Biochemist: The target is a Hyphomicrobiales (S)-ureidoglycine aminohydrolase cupin domain-containing protein: MTGNPDAAMRLHRLGAAAEPPEESAPRPDRVIEGSPSFRTHVHYEAPDGRLFAGVWEATPGAWRVAYEEWEWCRLRSGRCVVTPDGGEPTTLGPGDAMVLEPGFTGVWSVIEPCAKDFVVMLPPEADEA

The starting binder is a nanobody: DVQLVESGGGLVQPGGSLRLSCAASGFTFMNYRMGWFRQAPGKEREFIGSIPSRGGNKYYAVSEKGRFTISRDNSKNTLYLQMNSLRPEDTAVYYCAARFWLSRRQEYDYWGQGTLVTVSS

Predicted structure:
Amino acid sequence: MTGNPDAAMRLHRLGAAAEPPEESAPRPDRVIEGSPSFRTHVHYEAPDGRLFAGVWEATPGAWRVAYEEWEWCRLRSGRCVVTPDGGEPTTLGPGDAMVLEPGFTGVWSVIEPCAKDFVVMLPPEADEA
Amino acid sequence: DVQLVESGGGLVQPGGSLRLSCAASGFTFMNYRMGWFRQAPGKEREFIGSIPSRGGNKYYAVSEKGRFTISRDNSKNTLYLQMNSLRPEDTAVYYCAARFWLSRRQEYDYWGQGTLVTVSS
């Protein structure tokens, strides 16, 4: 097949990666329950450094969140509950998806160890002063 | 343990050029947005600019006037700042900093100890 040799470089499969995941956790002052920990593989980053796609895993626990980013995600496995401040909890299991908008505040609760595919868009960069 | 170590500072005459380096270790460099800051004596720390994890579009502070260029080499875990047309008011301690790609803006996780740049006639 003759074609655009750059085309293959524009496809980014989410899934297994050769590199070890980035390990992290919620800030201790945001943890509500348990000792949740995160493992993240970023499979795609757009050139402006604002759009990311990858896979995230979390162990059971609950923590407070406040989103500056826009996020779409879909669970691959596990069970979690996302509760908006002042609103009703939303339970997610395998195959369920959601969008979290900039300005969302609430609680993430991981009931069974979770894995999710995500797309995250960060706000534009601004002076760090 | 995480380290960010700046080097390349020194004395330079006005109009001169200098290239700073920042060597990173103890974290997965390619997952961090890297930034350069400076602090002149008696002044608050000033943001110069940042570069995304994979070296795409750089972001420079509005006060920057095209004299500085940020780059990175992820194979060497190194961040660079090329400074041209230096002026006495560029005299400062220059710091590199690392921000996890998902961290909130203005929340840099790791900081270097700084390297002094002196621009004098």

Where do they meet?

Structural biologist: The binder's CDR loops cover a hydrophobic patch on the target's strands, including V42, F52 and F118, and reach acidic target residues such as E19, E22, E45, E68 and E125. Numbering is sequential along each chain, not an antibody scheme. All structures and outcomes here are computed, without experimental confirmation. Each variant changes the best binder so far, the incumbent, and is compared with it.

Biochemist: Does the G55S variant, in CDR2, outperform the starting design?

Structural biologist: No, it is predicted to underperform badly. Glycine has no stable contact with the target, and with serine the binder cannot be placed reliably, so the contacts offer no explanation. The start remains the incumbent.

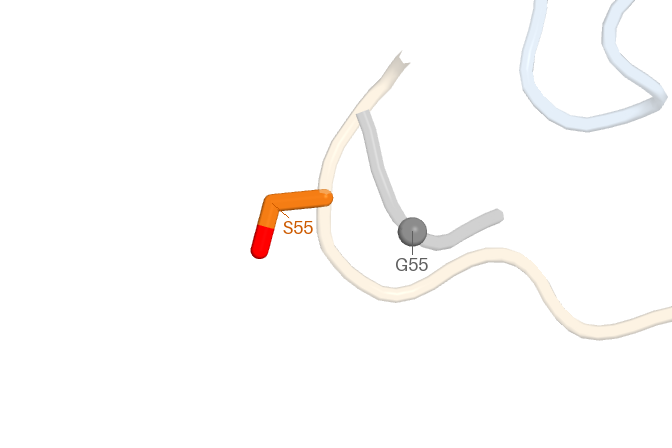
G55S laid onto the earlier pose, old side chain gray and new orange, with target residues, elsewhere blue, too distant to draw. Throughout, dashed lines are the polar contacts of just the one model drawn; the text counts only contacts that most of the models share.

Biochemist: Is complex formation favored or disfavored by P52S, in CDR2?

Structural biologist: Favored, in the prediction, so this becomes the incumbent. Proline rests against target D48 and G49, whereas serine only grazes G49. Binder S53, R54 and N57 lose backbone hydrogen bonds, but N57 gains a bond to target D48's backbone, binder W101 reaches target L122, and binder E107 pairs with target R30. Removing the rigid proline may let the loop settle differently.

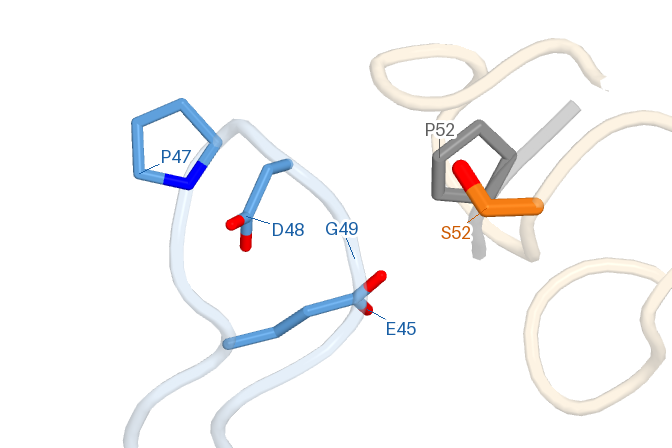
P52S with target E45, P47, D48 and G49.

Biochemist: Do M30S in CDR1 and W101M in CDR3 together compromise recognition?

Structural biologist: No, predicted recognition improves, and both carry forward. Binder M30 has no lasting contact in the incumbent, while serine hydrogen-bonds to target E19. At 101, methionine keeps target V42 and F52 but gives up tryptophan's reach to F118, V120 and L122. Binder F100 and L102 gain target T40 and V42 respectively, perhaps because the slimmer side chain makes room. Neither change can be credited alone.

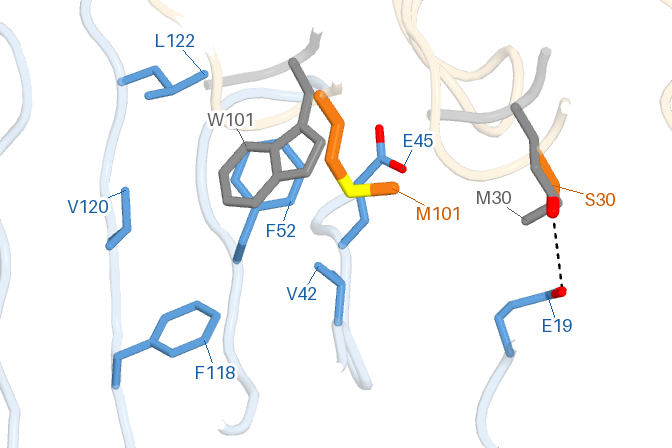
M30S and W101M with target E19, V42, F52, F118, V120 and L122.

Biochemist: Does S53N, in CDR2, cost us anything?

Structural biologist: Yes, much predicted binding is lost, so serine stays. Both residues hydrogen-bond to target E45, but the variant loses the bonds from binder S30 to target E19 and binder Y59 to target D127's side chain. The larger amide may hold E45 only by displacing the binder.

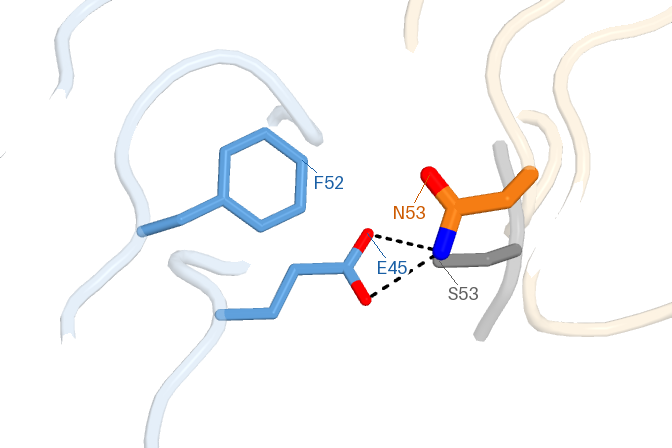
S53N with target E45 and F52.

Biochemist: Does N57R, also in CDR2, tighten or loosen the modelled complex?

Structural biologist: It loosens the modelled complex greatly and is dropped. Arginine still lies against target D48 but lacks asparagine's hydrogen bond to its backbone, and binder Y59 loses contacts with target A126 and D127. No salt bridge appears in return, suggesting that positive charge needs suitable geometry even on an acidic surface.

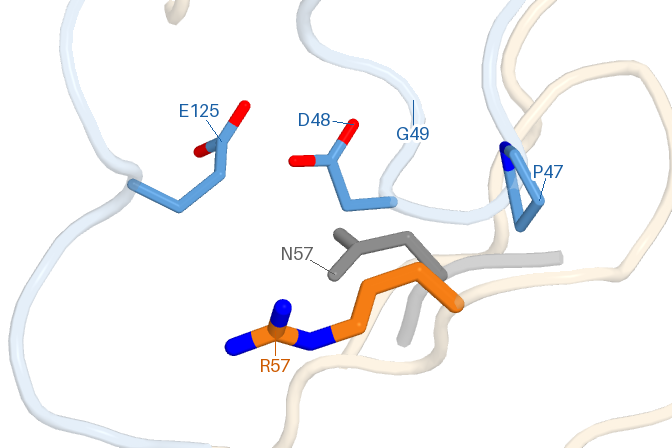
N57R with target P47, D48, G49 and E125.

Biochemist: Is F100A, in CDR3, an upgrade over the incumbent?

Structural biologist: No, it's a large predicted downgrade. Phenylalanine sits against target E22 and T40, and with alanine no dependable binding arrangement emerges. The ring, which stays, probably fills space that a methyl group cannot.

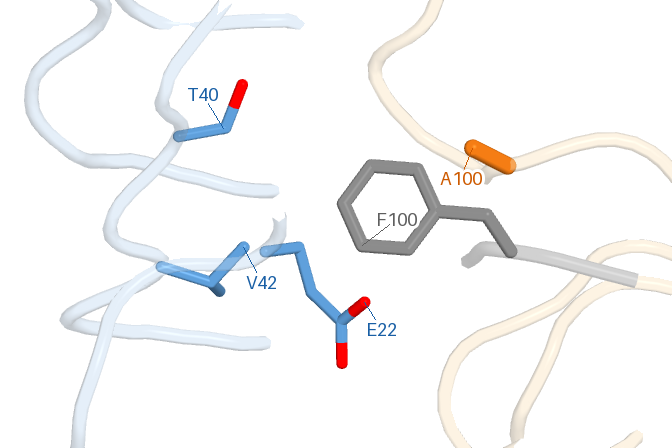
F100A with target E22, T40 and V42.

Biochemist: Does N31D in CDR1 with R99H in CDR3 outperform the incumbent?

Structural biologist: No, it is predicted to fall far short, and its position on the target is uncertain. In the incumbent, binder N31 brushes target E19, P20 and E22, and binder R99 forms a salt bridge with target E125. Aspartate could repel the nearby glutamates, while mostly neutral histidine would struggle to replace the bridge. Either could be responsible, and neither is kept.

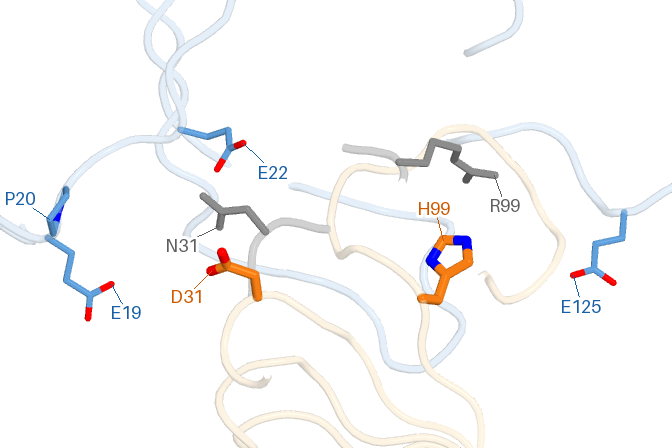
N31D and R99H with target E19, P20, E22 and E125.

Biochemist: Is complex formation favored or disfavored by M101W with Y108R, both in CDR3?

Structural biologist: Strongly disfavored in the prediction, so the incumbent stands. The binder sits differently: methionine lies on target V42 and F52, but tryptophan lands on E68, E69, L122 and P123. Binder position 108 goes from skimming target E128 to a salt bridge with E68. Tryptophan occupies the hydrophobic patch in the starting design, so arginine may drive the move, though it isn't tested alone.

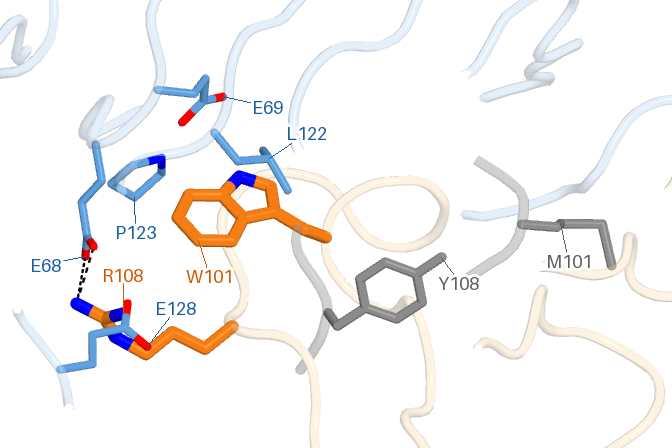
M101W and Y108R, the old binder laid onto the new pose, with target E68, E69, L122, P123 and E128.

Biochemist: Do S30L in CDR1 and S103E in CDR3 compromise recognition?

Structural biologist: No, predicted recognition is about the same, and the incumbent stays. Leucine trades serine's hydrogen bond to target E19 for a glancing touch, and either residue at binder position 103 only brushes target L122. Binder R104 and R105 lose hydrogen bonds to the target backbone. The contacts don't explain why these losses are tolerated.

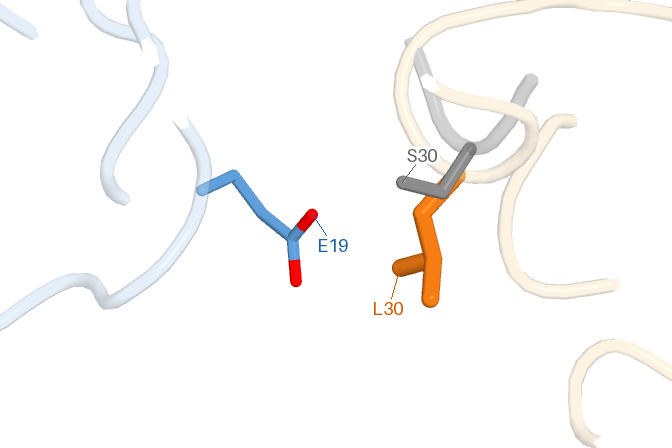
S30L with target E19.

Biochemist: Does Y59F, in CDR2, cost us anything?

Structural biologist: No cost; predicted binding holds, though without a gain tyrosine stays. Its hydrogen bonds to target D127 disappear with the hydroxyl, while phenylalanine lies along target E125, A126 and D127. The ring therefore seems sufficient here.

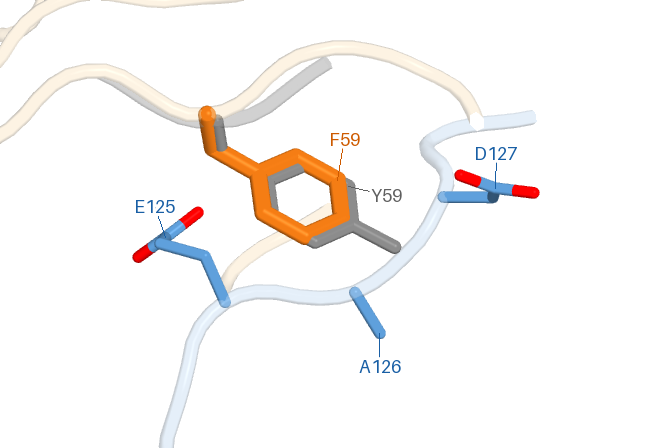
Y59F with target E125, A126 and D127.

Biochemist: Do Y32H in CDR1 and R99Q in CDR3 tighten or loosen the complex?

Structural biologist: They loosen the modelled complex and are set aside. Histidine keeps tyrosine's hydrogen bond to target E22 but not its packing. Glutamine loses the salt bridge to target E125, and binder R33 loses its own bridge there too. Binder R104 gains one with target E68, but binder R105 nears the like-charged target R50. Releasing E125 is a plausible cause, although the changes aren't separated.

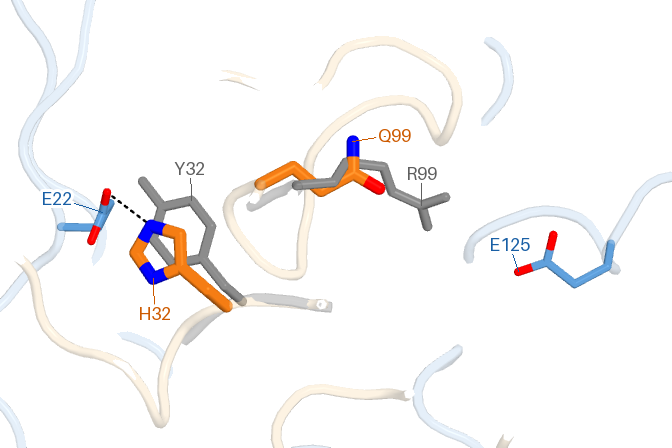
Y32H and R99Q with target E22 and E125.

Biochemist: Is R99L alone an upgrade?

Structural biologist: No, it's a steep predicted downgrade, leaving no trustworthy placement of the binder. Leucine cannot reproduce arginine's salt bridge to target E125. This single change supports the inference that the charge pair matters, as both paired changes involving 99 also suggest. Arginine stays.

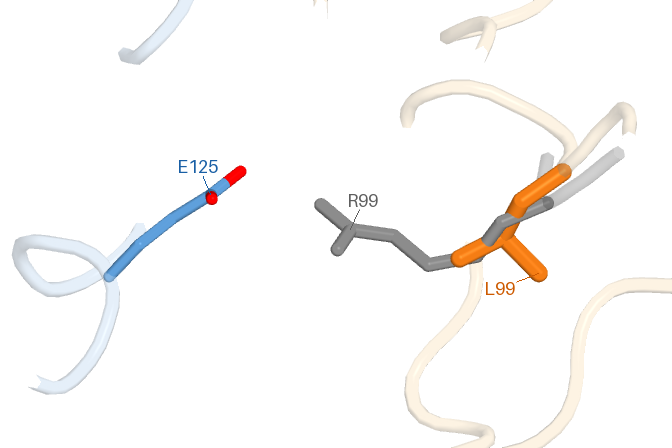
R99L with target E125.

Biochemist: Does the variant combining N57S and Y59F outperform the incumbent?

Structural biologist: No, predicted performance is on par, so neither is adopted. Serine preserves asparagine's packing and backbone hydrogen bond at target D48, while phenylalanine again keeps the ring contacts without bonding to target D127. Given arginine's result, binder position 57 appears to suit a compact polar residue.

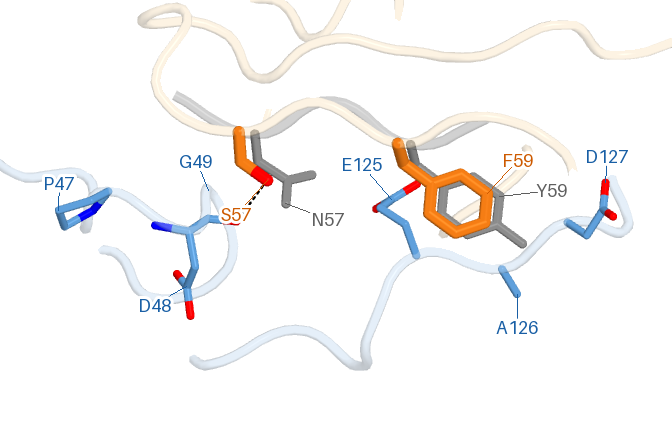
N57S and Y59F with target P47, D48, G49, E125, A126 and D127.

Biochemist: On the present incumbent, is complex formation favored or disfavored by G55S?

Structural biologist: Strongly favored in the prediction, making this the new incumbent. Where glycine has no consistent contact, serine nestles against target E45 and P47, hydrogen-bonding to E45 through backbone and side chain, and to P47's backbone. Binder S52 takes over from S53 in bonding to target E45, binder N31 bonds to target E22, and binder N57 releases target D48's backbone. The same change fares badly in the starting design, so some combination of P52S, M30S and W101M evidently enables it. Nearby P52S is the likeliest, but that is inference.

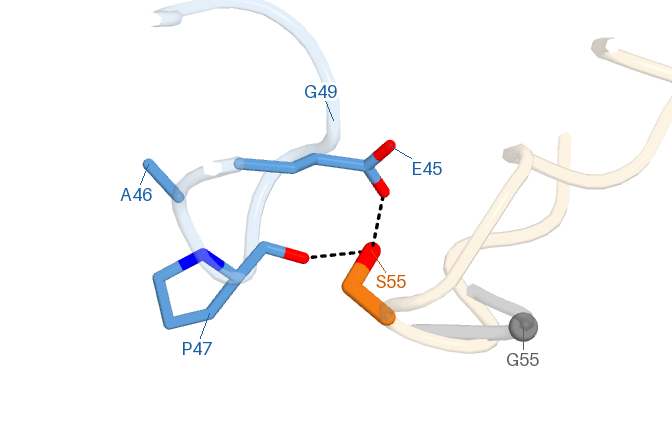
G55S, the old binder laid onto the new pose, with target E45, A46, P47 and G49.

Biochemist: Does N31V, in CDR1, compromise recognition?

Structural biologist: Yes, predicted recognition suffers severely, so asparagine stays. It now hydrogen-bonds to target E22 and the backbone of P20, whereas valine merely leans on E22. Binder T28, S30 and R54 also lose packing around target E19 and P20. This stretch seems to need a polar partner, and new bonds from binder R105 to target E68 don't compensate.

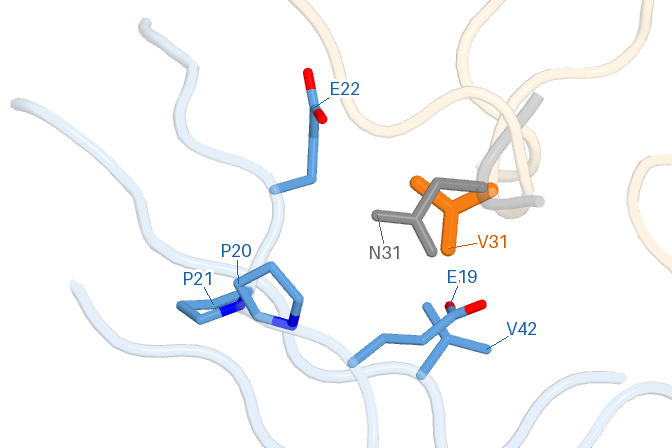
N31V with target E19, P20, P21, E22 and V42.

Biochemist: With binder S55 in place, does Y59F cost us anything?

Structural biologist: No, predicted binding holds about level, and the incumbent is retained. The ring stays against target E125 and A126 without the hydrogen bonds to D127, while binder R105 gains a salt bridge with target E68. The hydroxyl again looks dispensable.

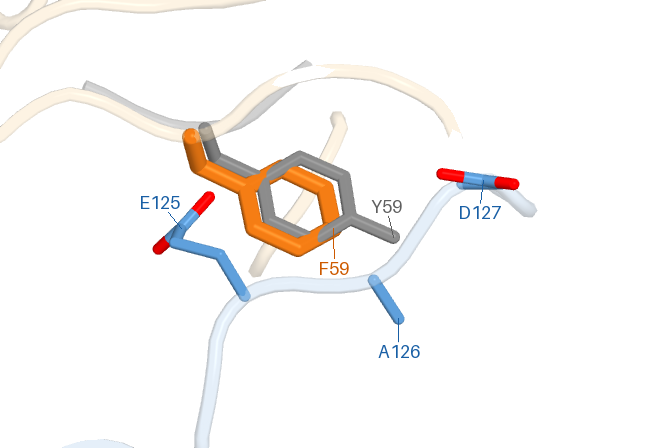
Y59F with target E125, A126 and D127.

Biochemist: Is S55Q an upgrade over the incumbent?

Structural biologist: No, it's a sideways move in the prediction, so serine remains. Glutamine keeps the packing against target E45 and P47 and still hydrogen-bonds to E45, while binder N57 picks up the bond to target P47's backbone. The position apparently accommodates a longer polar side chain.

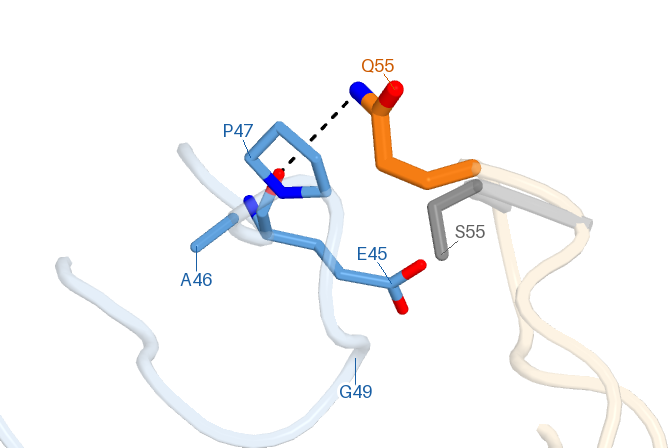
S55Q with target E45, A46, P47 and G49.

Biochemist: Which design comes out best overall?

Structural biologist: The one carrying M30S, P52S, G55S and W101M, which has a confidently modelled interface and is predicted to bind far better than the start.

Its sequence is: DVQLVESGGGLVQPGGSLRLSCAASGFTFSNYRMGWFRQAPGKEREFIGSISSRSGNKYYAVSEKGRFTISRDNSKNTLYLQMNSLRPEDTAVYYCAARFMLSRRQEYDYWGQGTLVTVSS

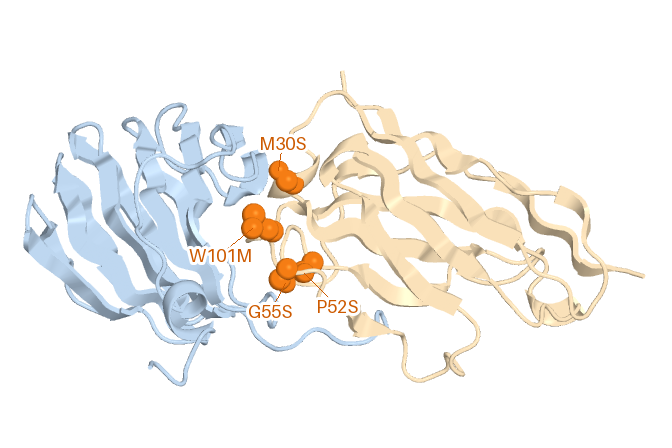
The whole final complex, target pale blue and binder pale orange, with side chains that differ from the start as orange spheres.

Biochemist: What does this target want from a binder?

Structural biologist: The predictions favor well-placed partners for its glutamates around a hydrophobic center. In CDR3, that means arginine at 99, joining binder R33 on target E125, and phenylalanine at 100 against target E22 and T40. Binder M101 and L102 cover target V42 and F52, though methionine's advantage is never isolated. In CDR1, they favor asparagine at 31, hydrogen-bonding to target P20 and E22.

In CDR2, they favor serines at 52 and 53 near target E45, a compact polar residue at 57, and either tyrosine or phenylalanine at 59. Serine or glutamine suits 55, but that benefit appears only with the other retained changes present.

They argue against replacing binder R99, trimming F100 to alanine, putting valine at 31, or enlarging 53 to asparagine or 57 to arginine. Although the site is acidic, both variants that add an arginine fare far worse, so the predictions favor fitted hydrogen bonds over extra positive charge.